User: The target is a PUA domain-containing protein from Halobacteria.

Target sequence: MTEADPESAEIENTAAGETAEENESTEADDLPSLRITADYQFGAGAGSALFPRDEKLEIRRSSSGRPQQVHADGTRLVTYATDGRFTLGLAGGSRLANALDSPAGRVIVGDESEPFVRDGKNVFAKFVDEADGDIRAGDEVLVTHENGDLLAVGRAELDADAILDFTTGMAVKVRDGAGE

Starting minibinder: SKEREKKIDKLIDDIQTLAKFAENGWKKYKKTSSKYDRKDIIDDIKNAIDVSQKLMKKLKALL

In silico complex, binder last:
Amino acid sequence: MTEADPESAEIENTAAGETAEENESTEADDLPSLRITADYQFGAGAGSALFPRDEKLEIRRSSSGRPQQVHADGTRLVTYATDGRFTLGLAGGSRLANALDSPAGRVIVGDESEPFVRDGKNVFAKFVDEADGDIRAGDEVLVTHENGDLLAVGRAELDADAILDFTTGMAVKVRDGAGE
Amino acid sequence: SKEREKKIDKLIDDIQTLAKFAENGWKKYKKTSSKYDRKDIIDDIKNAIDVSQKLMKKLKALL
Repeated sequence: MTEADPESAEIENTAAGETAEENESTEADDLPSLRITADYQFGAGAGSALFPRDEKLEIRRSSSGRPQQVHADGTRLVTYATDGRFTLGLAGGSRLANALDSPAGRVIVGDESEPFVRDGKNVFAKFVDEADGDIRAGDEVLVTHENGDLLAVGRAELDADAILDFTTGMAVKVRDGAGE
Repeated sequence: SKEREKKIDKLIDDIQTLAKFAENGWKKYKKTSSKYDRKDIIDDIKNAIDVSQKLMKKLKALL
């Protein structure tokens, strides 16, 4: 009978605890998946527009490490909701408005609504001139003027067909108005 | 003129639509128990009133 071999222990060199102290490396690891998520939600090009590879971005996280917000220069671009979808800050909305061709992601209003929507008031369906045909109720949308200016970001309360046909409805619940 | 008449017609129609929005909002308010939902409904009614007031000033100026 062979005697048992002496146990060979190799000291594992673990540096995992030390790397967990550097938030910048974990932020870089998550951005590719966040860009993919933004593309699915807002369309092709949205991820690169919101989260450019050549920009220093800050990810704020839950206690479990899940991304909750992305910031640039101290300004919120998006919140990453628990349902896996983004809500927009005005800075994020501006990036999408510059990158996506009108009317993609947009509810478009005119002069009558503009001052109220800029002040953070909701968008009445009566005053919507045009809307992206792919909008569904619950979608995060841009509210823009006919001239292309971003007026607000918010949640669609109706799908595009209902917005354009339903004169007494609420089109968008505004989250943030762009101000004067 | 016909252009002035079209502007007047549109303003009247817009004001009527905002009044209907407010009526529907008030009916919904009376059926809603959530404190947060009730506040949102009132804020939307007040916004409809504010827009209507602006449109009424424009309408009066055209008459």

Advisor: All structures and binding outcomes here are computational estimates, not measurements.

User: What happens on mutating the binder's phenylalanine 21 to isoleucine and valine 51 to phenylalanine? Phe21 touches target Phe124, Gly169 and Met170; Val51 touches target Phe116 and Phe127.

Advisor: The pair is predicted to be beneficial and becomes the best design so far. Ile21 meets target Phe124 and Thr168, while Phe51 adds Glu112 and Ser113. The ring may cover the aromatic patch better, though either mutation could be responsible.

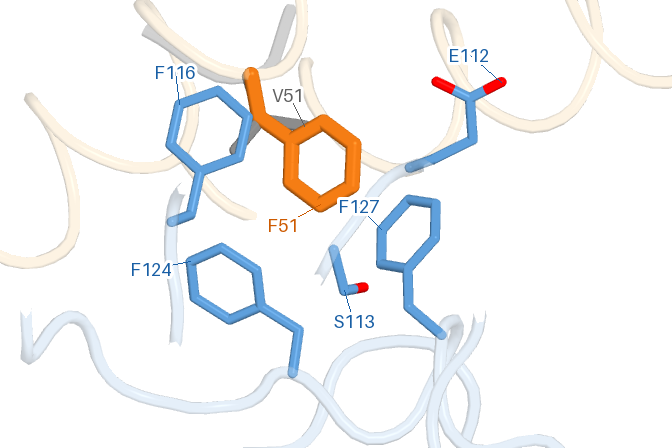
Valine 51 to phenylalanine (old gray, new orange), with target residues including Phe116 and Phe127 in blue. The close-ups each come from a single predicted structure, whose polar contacts are dashed; the text follows the consensus of the predictions, so the two can differ.

User: Aspartate 13 to glutamate and aspartate 44 to glutamine? Asp13 forms a salt bridge with target Lys126; Asp44 hydrogen-bonds to Asn122 and touches Met170.

Advisor: Binding is much less likely, by the model, which finds no reliable placement. Longer side chains may misalign these polar contacts.

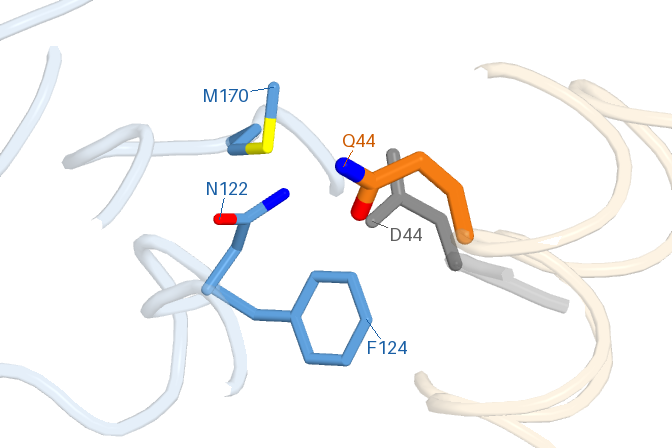
Aspartate 44 to glutamine, with target Asn122 and Met170.

User: Threonine 17 to isoleucine and phenylalanine 51 to histidine? Thr17 rests against target Lys126, Phe51 against Glu112, Ser113, Phe116 and Phe127.

Advisor: The predicted effect is deleterious. Ile17 adds target Thr167, but His51 keeps only the phenylalanines, which probably suit a less polar partner.

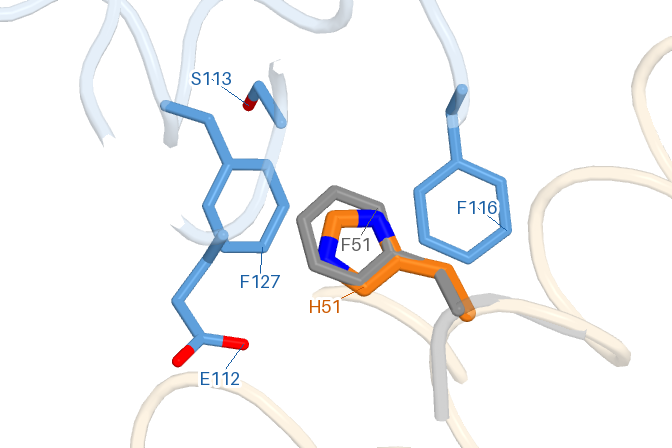
Phenylalanine 51 to histidine, with target Phe116 and Phe127.

User: Phenylalanine 51 to leucine, at that same patch, and serine 52 to alanine, where serine makes no consistent contact?

Advisor: This variant is predicted to be beneficial, and both mutations are kept. Leu51 touches target Glu112, Phe116 and Phe127, and binder Asp50 now reaches Phe116. Ala52 makes no lasting contact but may stabilize the helix.

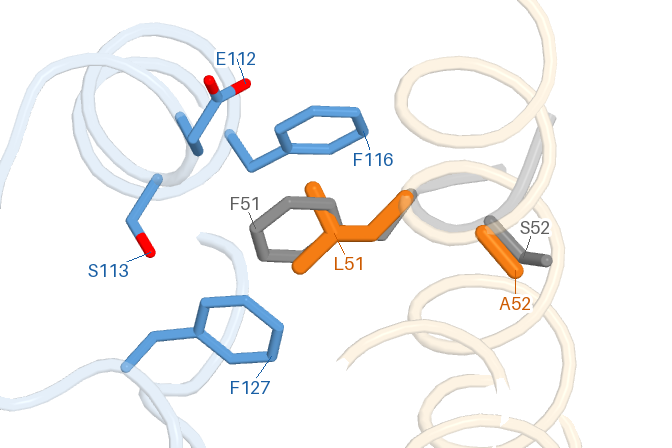
Phenylalanine 51 to leucine and serine 52 to alanine, with target Phe116 and Phe127.

User: Isoleucine 21 to leucine and lysine 58 to proline? Ile21 touches target Phe124 and Thr168; Lys58 pairs with Glu112.

Advisor: The model finds binding far less likely. The binder sits differently, with Leu21 grazing target Ser33 and Pro58 lacking a partner. Proline removes a salt bridge and probably disrupts the helix.

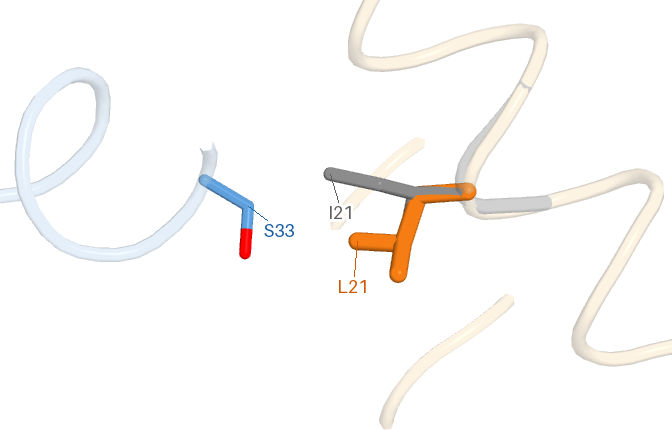
Isoleucine 21 to leucine near target Ser33, with the old binder laid onto the new pose.

User: Aspartate 14 to lysine and aspartate 44 to histidine? Asp14 pairs with target Lys126 and touches Phe127; Asp44 contacts Asn122 and Met170.

Advisor: These are predicted to be strongly deleterious. Lys14 pairs with target Glu112 but lies against Lys126, where repulsion is plausible. His44 touches Phe124 and Met170 without the Asn122 hydrogen bond.

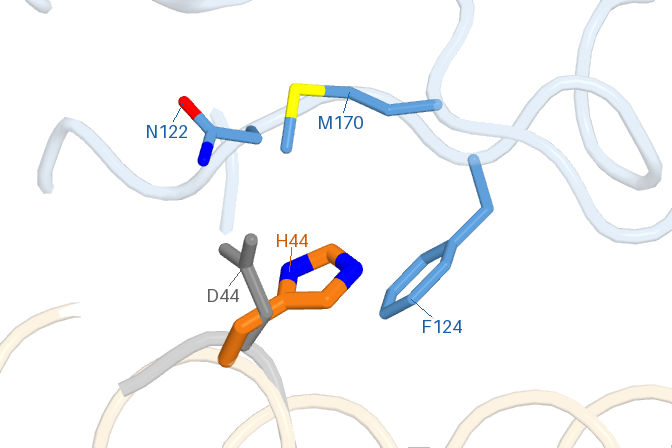
Aspartate 44 to histidine, with target Asn122, Phe124 and Met170.

User: Aspartate 40 to serine and asparagine 47 to leucine? Asp40 pairs with target Lys173; Asn47 touches Lys121 and Phe124 and hydrogen-bonds to Asn122's backbone.

Advisor: By the model, binding is more likely, making this the best design so far. Ser40 only brushes target Lys173, while Leu47 lies against Phe116, Lys121, Asn122 and Phe124. Binder Leu51 shifts toward Phe124, away from Glu112 and Phe127. Added hydrophobic packing may outweigh the lost polar bonds.

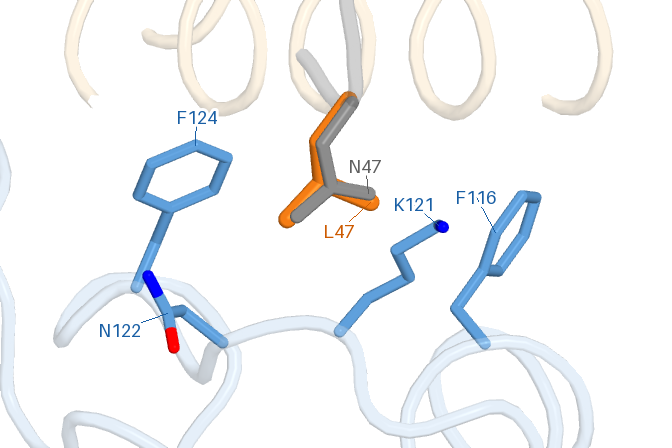
Asparagine 47 to leucine, with target Phe116, Lys121 and Phe124.

User: Asparagine 24 to threonine and leucine 55 to isoleucine? Asn24 grazes target Thr168; Leu55 touches Glu112 and Phe127.

Advisor: The prediction is deleterious. Thr24 has no steady partner and Ile55 keeps both, so contacts explain little. Both new residues are beta-branched, which helices tend to disfavor.

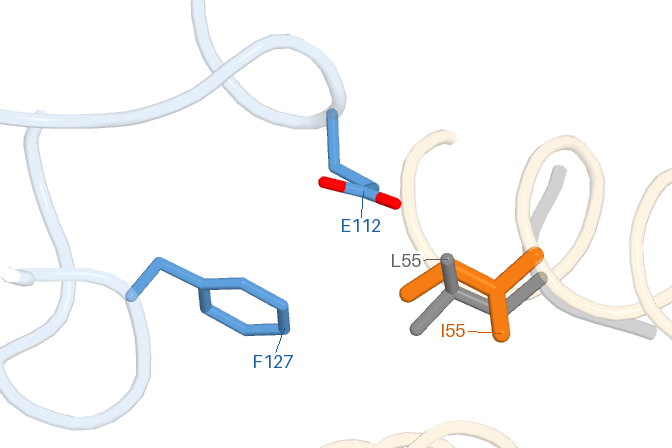
Leucine 55 to isoleucine, with target Glu112 and Phe127.

User: Isoleucine 21 to phenylalanine and leucine 51 to valine, restoring the starting residues? Both currently touch target Phe124, with Ile21 also on Thr168 and Leu51 on Phe116.

Advisor: Binding becomes less likely, by the model. Phe21 adds target Gly169 and Met170, but Val51 trades Phe124 for Phe127, and binder Lys54 loses its backbone hydrogen bond to Glu112. The second helix may sit less snugly.

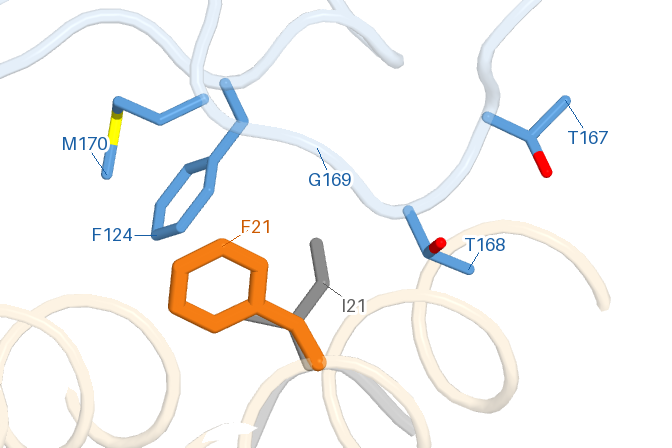
Isoleucine 21 to phenylalanine, with target Phe124, Gly169 and Met170.

User: Isoleucine 21 to alanine and leucine 55 to alanine? Ile21 covers target Phe124 and Thr168, Leu55 Glu112 and Phe127.

Advisor: The model predicts a strongly deleterious effect. Ala21 retains only target Phe124, and Ala55 loses both partners. Alanine is probably too short to fill these spaces.

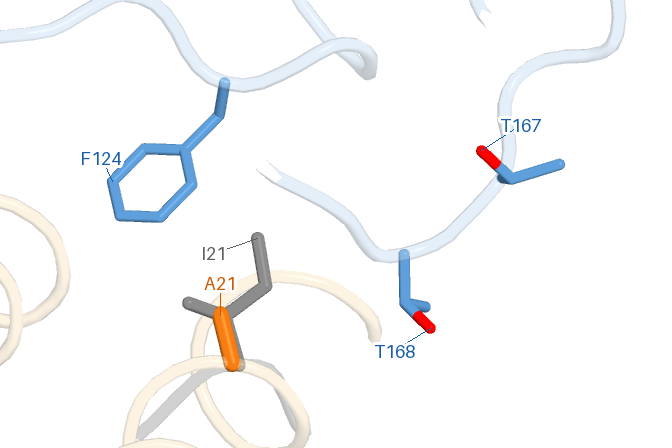
Isoleucine 21 to alanine, with target Phe124 and Thr168.

User: Leucine 18 to phenylalanine and asparagine 24 to histidine? Leu18 touches target Phe124 and Phe127; Asn24 skims Thr168.

Advisor: This variant is much less likely to bind, by the model. His24 rests on target Thr168, Phe18 adds Lys126, and binder Asp14 loses Phe127. The ring at 18 may crowd its neighbors.

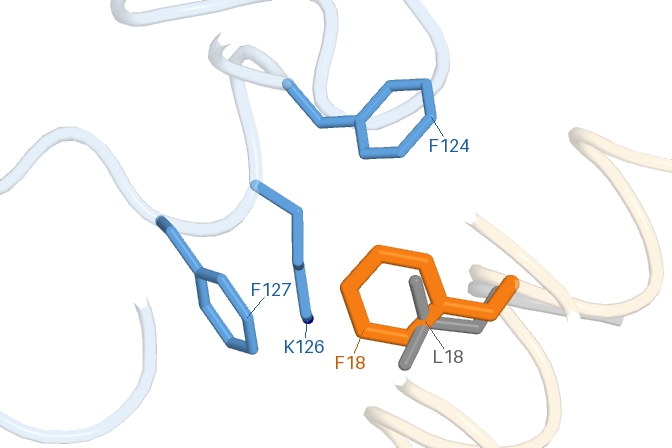
Leucine 18 to phenylalanine, with target Phe124, Lys126 and Phe127.

User: Isoleucine 21 to phenylalanine and lysine 54 to methionine? Ile21 meets target Phe124 and Thr168. Lys54 touches Phe116, pairs with Glu112 and hydrogen-bonds to the Asp111 and Glu112 backbone.

Advisor: Together they are predicted to be highly deleterious. Phe21 adds target Gly169. Met54 still touches Glu112 and Phe116, but losing the amine's salt bridge and hydrogen bonds is probably costly.

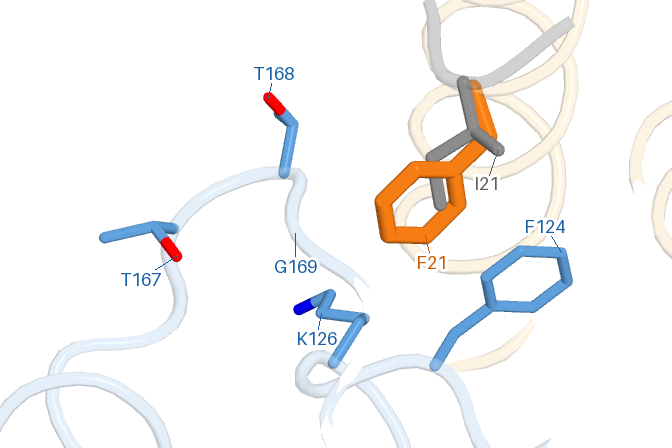
Isoleucine 21 to phenylalanine, with target Phe124, Thr168 and Gly169.

User: Aspartate 13 to phenylalanine and aspartate 44 to lysine? Asp13 pairs with target Lys126; Asp44 contacts Asn122 and Met170.

Advisor: Predicted binding is far less likely, and no dependable pose emerges. Removing two acids from a surface facing target lysines may spoil the charge match.

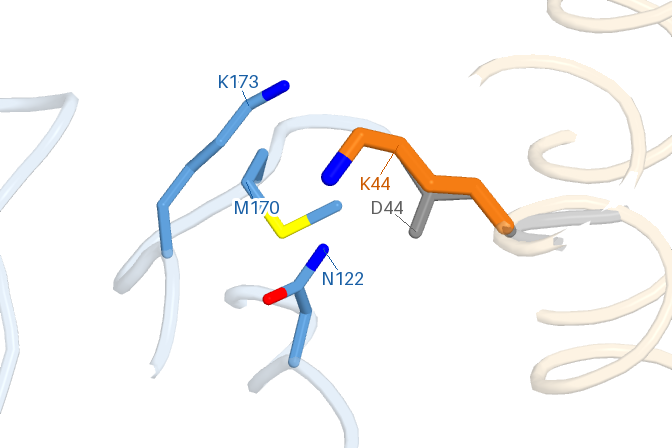
Aspartate 44 to lysine, laid onto the earlier pose, with target Asn122, Met170 and Lys173.

User: Aspartate 13 to asparagine and leucine 51 to asparagine? Asp13 pairs with target Lys126; Leu51 touches Phe116 and Phe124.

Advisor: The computed effect is strongly deleterious. Asn13 reduces the salt bridge to a hydrogen bond, and Asn51 keeps only target Phe116. A polar amide probably suits that aromatic patch poorly.

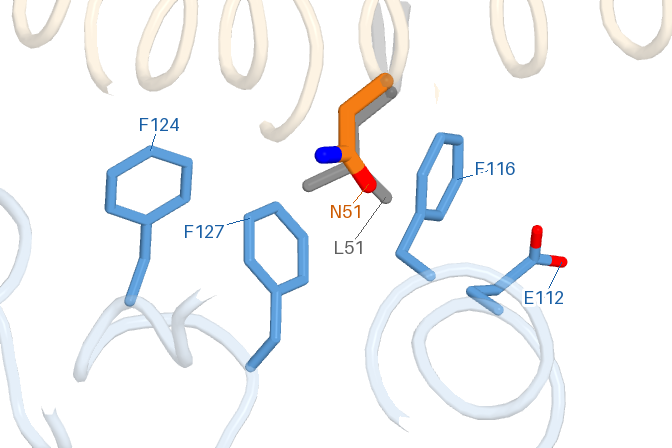
Leucine 51 to asparagine, with target Phe116 and Phe124.

User: Isoleucine 21 to phenylalanine and leucine 47 to aspartate? Ile21 touches target Phe124 and Thr168; Leu47 spans Phe116, Lys121, Asn122 and Phe124.

Advisor: The model makes binding much less likely. Phe21 exchanges target Thr168 for Gly169 and Met170. Asp47 forms only a salt bridge with Lys121, apparently a poor trade for leucine's packing.

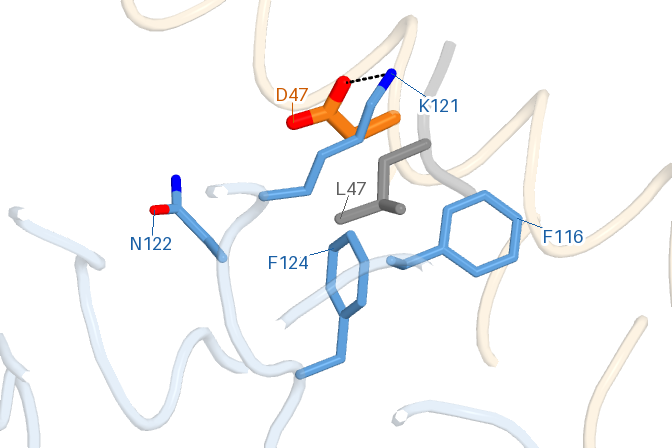
Leucine 47 to aspartate, with target Phe116, Lys121 and Phe124.

User: Isoleucine 21 to threonine and leucine 51 to phenylalanine? Besides target Phe124, Ile21 touches Thr168 and Leu51 touches Phe116.

Advisor: This is predicted to be deleterious. Thr21 loses target Thr168; Phe51 leaves Phe124 and regains Glu112, Ser113 and Phe127. Phe51 appeared in an earlier improvement, so the smaller, more polar Thr21 may contribute.

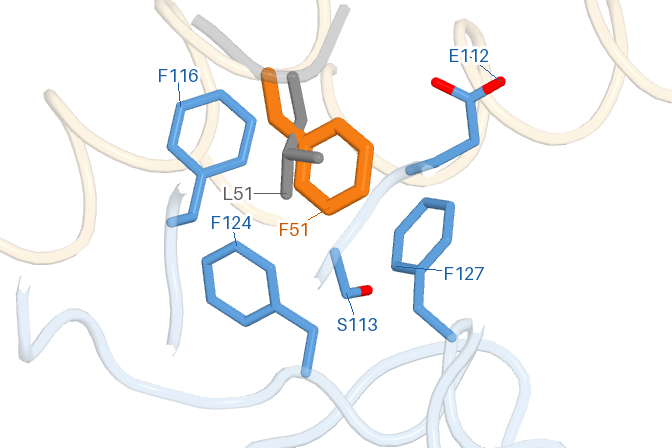
Leucine 51 to phenylalanine, with target Phe116, Phe124 and Phe127.

User: Threonine 17 to isoleucine and leucine 18 to tyrosine? Thr17 touches target Lys126 and Thr167, Leu18 Phe124 and Phe127.

Advisor: Binding is less likely, by the model. Ile17 keeps its partners and Tyr18 adds target Lys126, but binder Asp13 loses its salt bridge. Again, a ring at 18 may cause crowding.

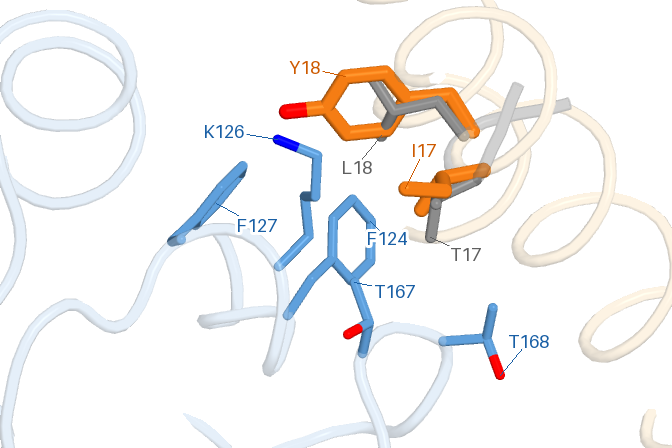
Threonine 17 to isoleucine and leucine 18 to tyrosine, with target Lys126 and Phe127.

User: Asparagine 24 to histidine and aspartate 44 to lysine? Asn24 grazes target Thr168; Asp44 contacts Asn122 and Met170.

Advisor: The pair is predicted to be strongly deleterious. The binder repositions, with His24 on target Phe116 and Lys44 pairing with Glu112 and Asp129. Charge reversal may draw it toward these acids.

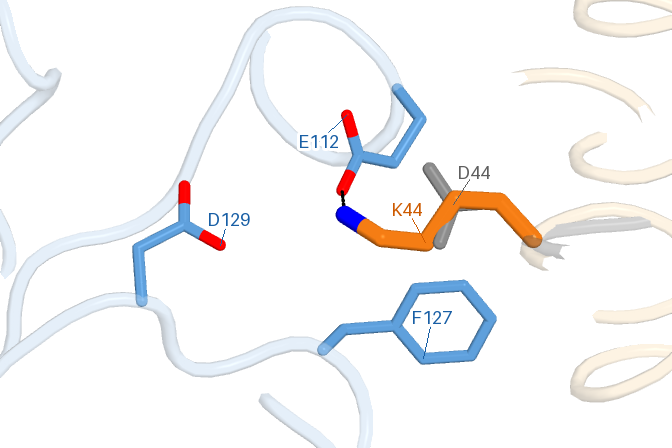
Aspartate 44 to lysine near target Glu112 and Asp129, with the old binder laid onto the new pose.

User: Which design is best overall?

Advisor: The one carrying Ile21, Ser40, Leu47, Leu51 and Ala52. By the model, it is far more likely to bind than the start, with a confidently predicted interface.

Final sequence: SKEREKKIDKLIDDIQTLAKIAENGWKKYKKTSSKYDRKSIIDDIKLAIDLAQKLMKKLKALL

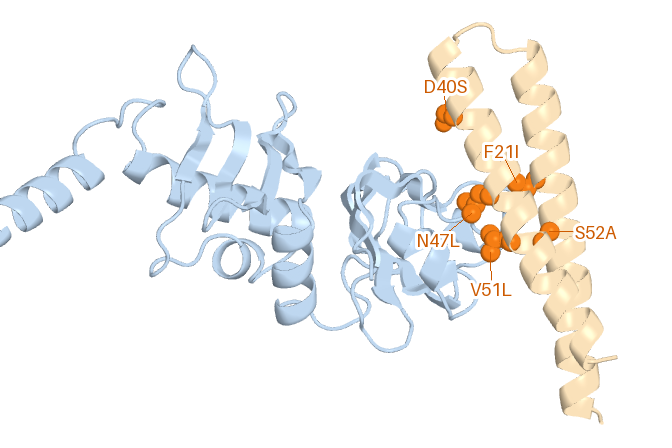
The final complex, target pale blue and binder pale orange, with changed side chains as orange spheres.

User: What does this target want from a binder?

Advisor: Mutations came in pairs, so individual preferences are inferred. The predictions favor medium aliphatic side chains over target Phe116, Phe124 and Phe127: leucine at binder positions 18, 47, 51 and 55, and isoleucine at 21.

Around that core, they favor binder Asp13 and Asp14 against target Lys126, Asp44 against Asn122, and Lys54 and Lys58 against Glu112. Binder Asp40's salt bridge appears dispensable.

They disfavor rings at 18, polar or very small residues in the core, proline in the helix, and replacing Asp13 or Asp44.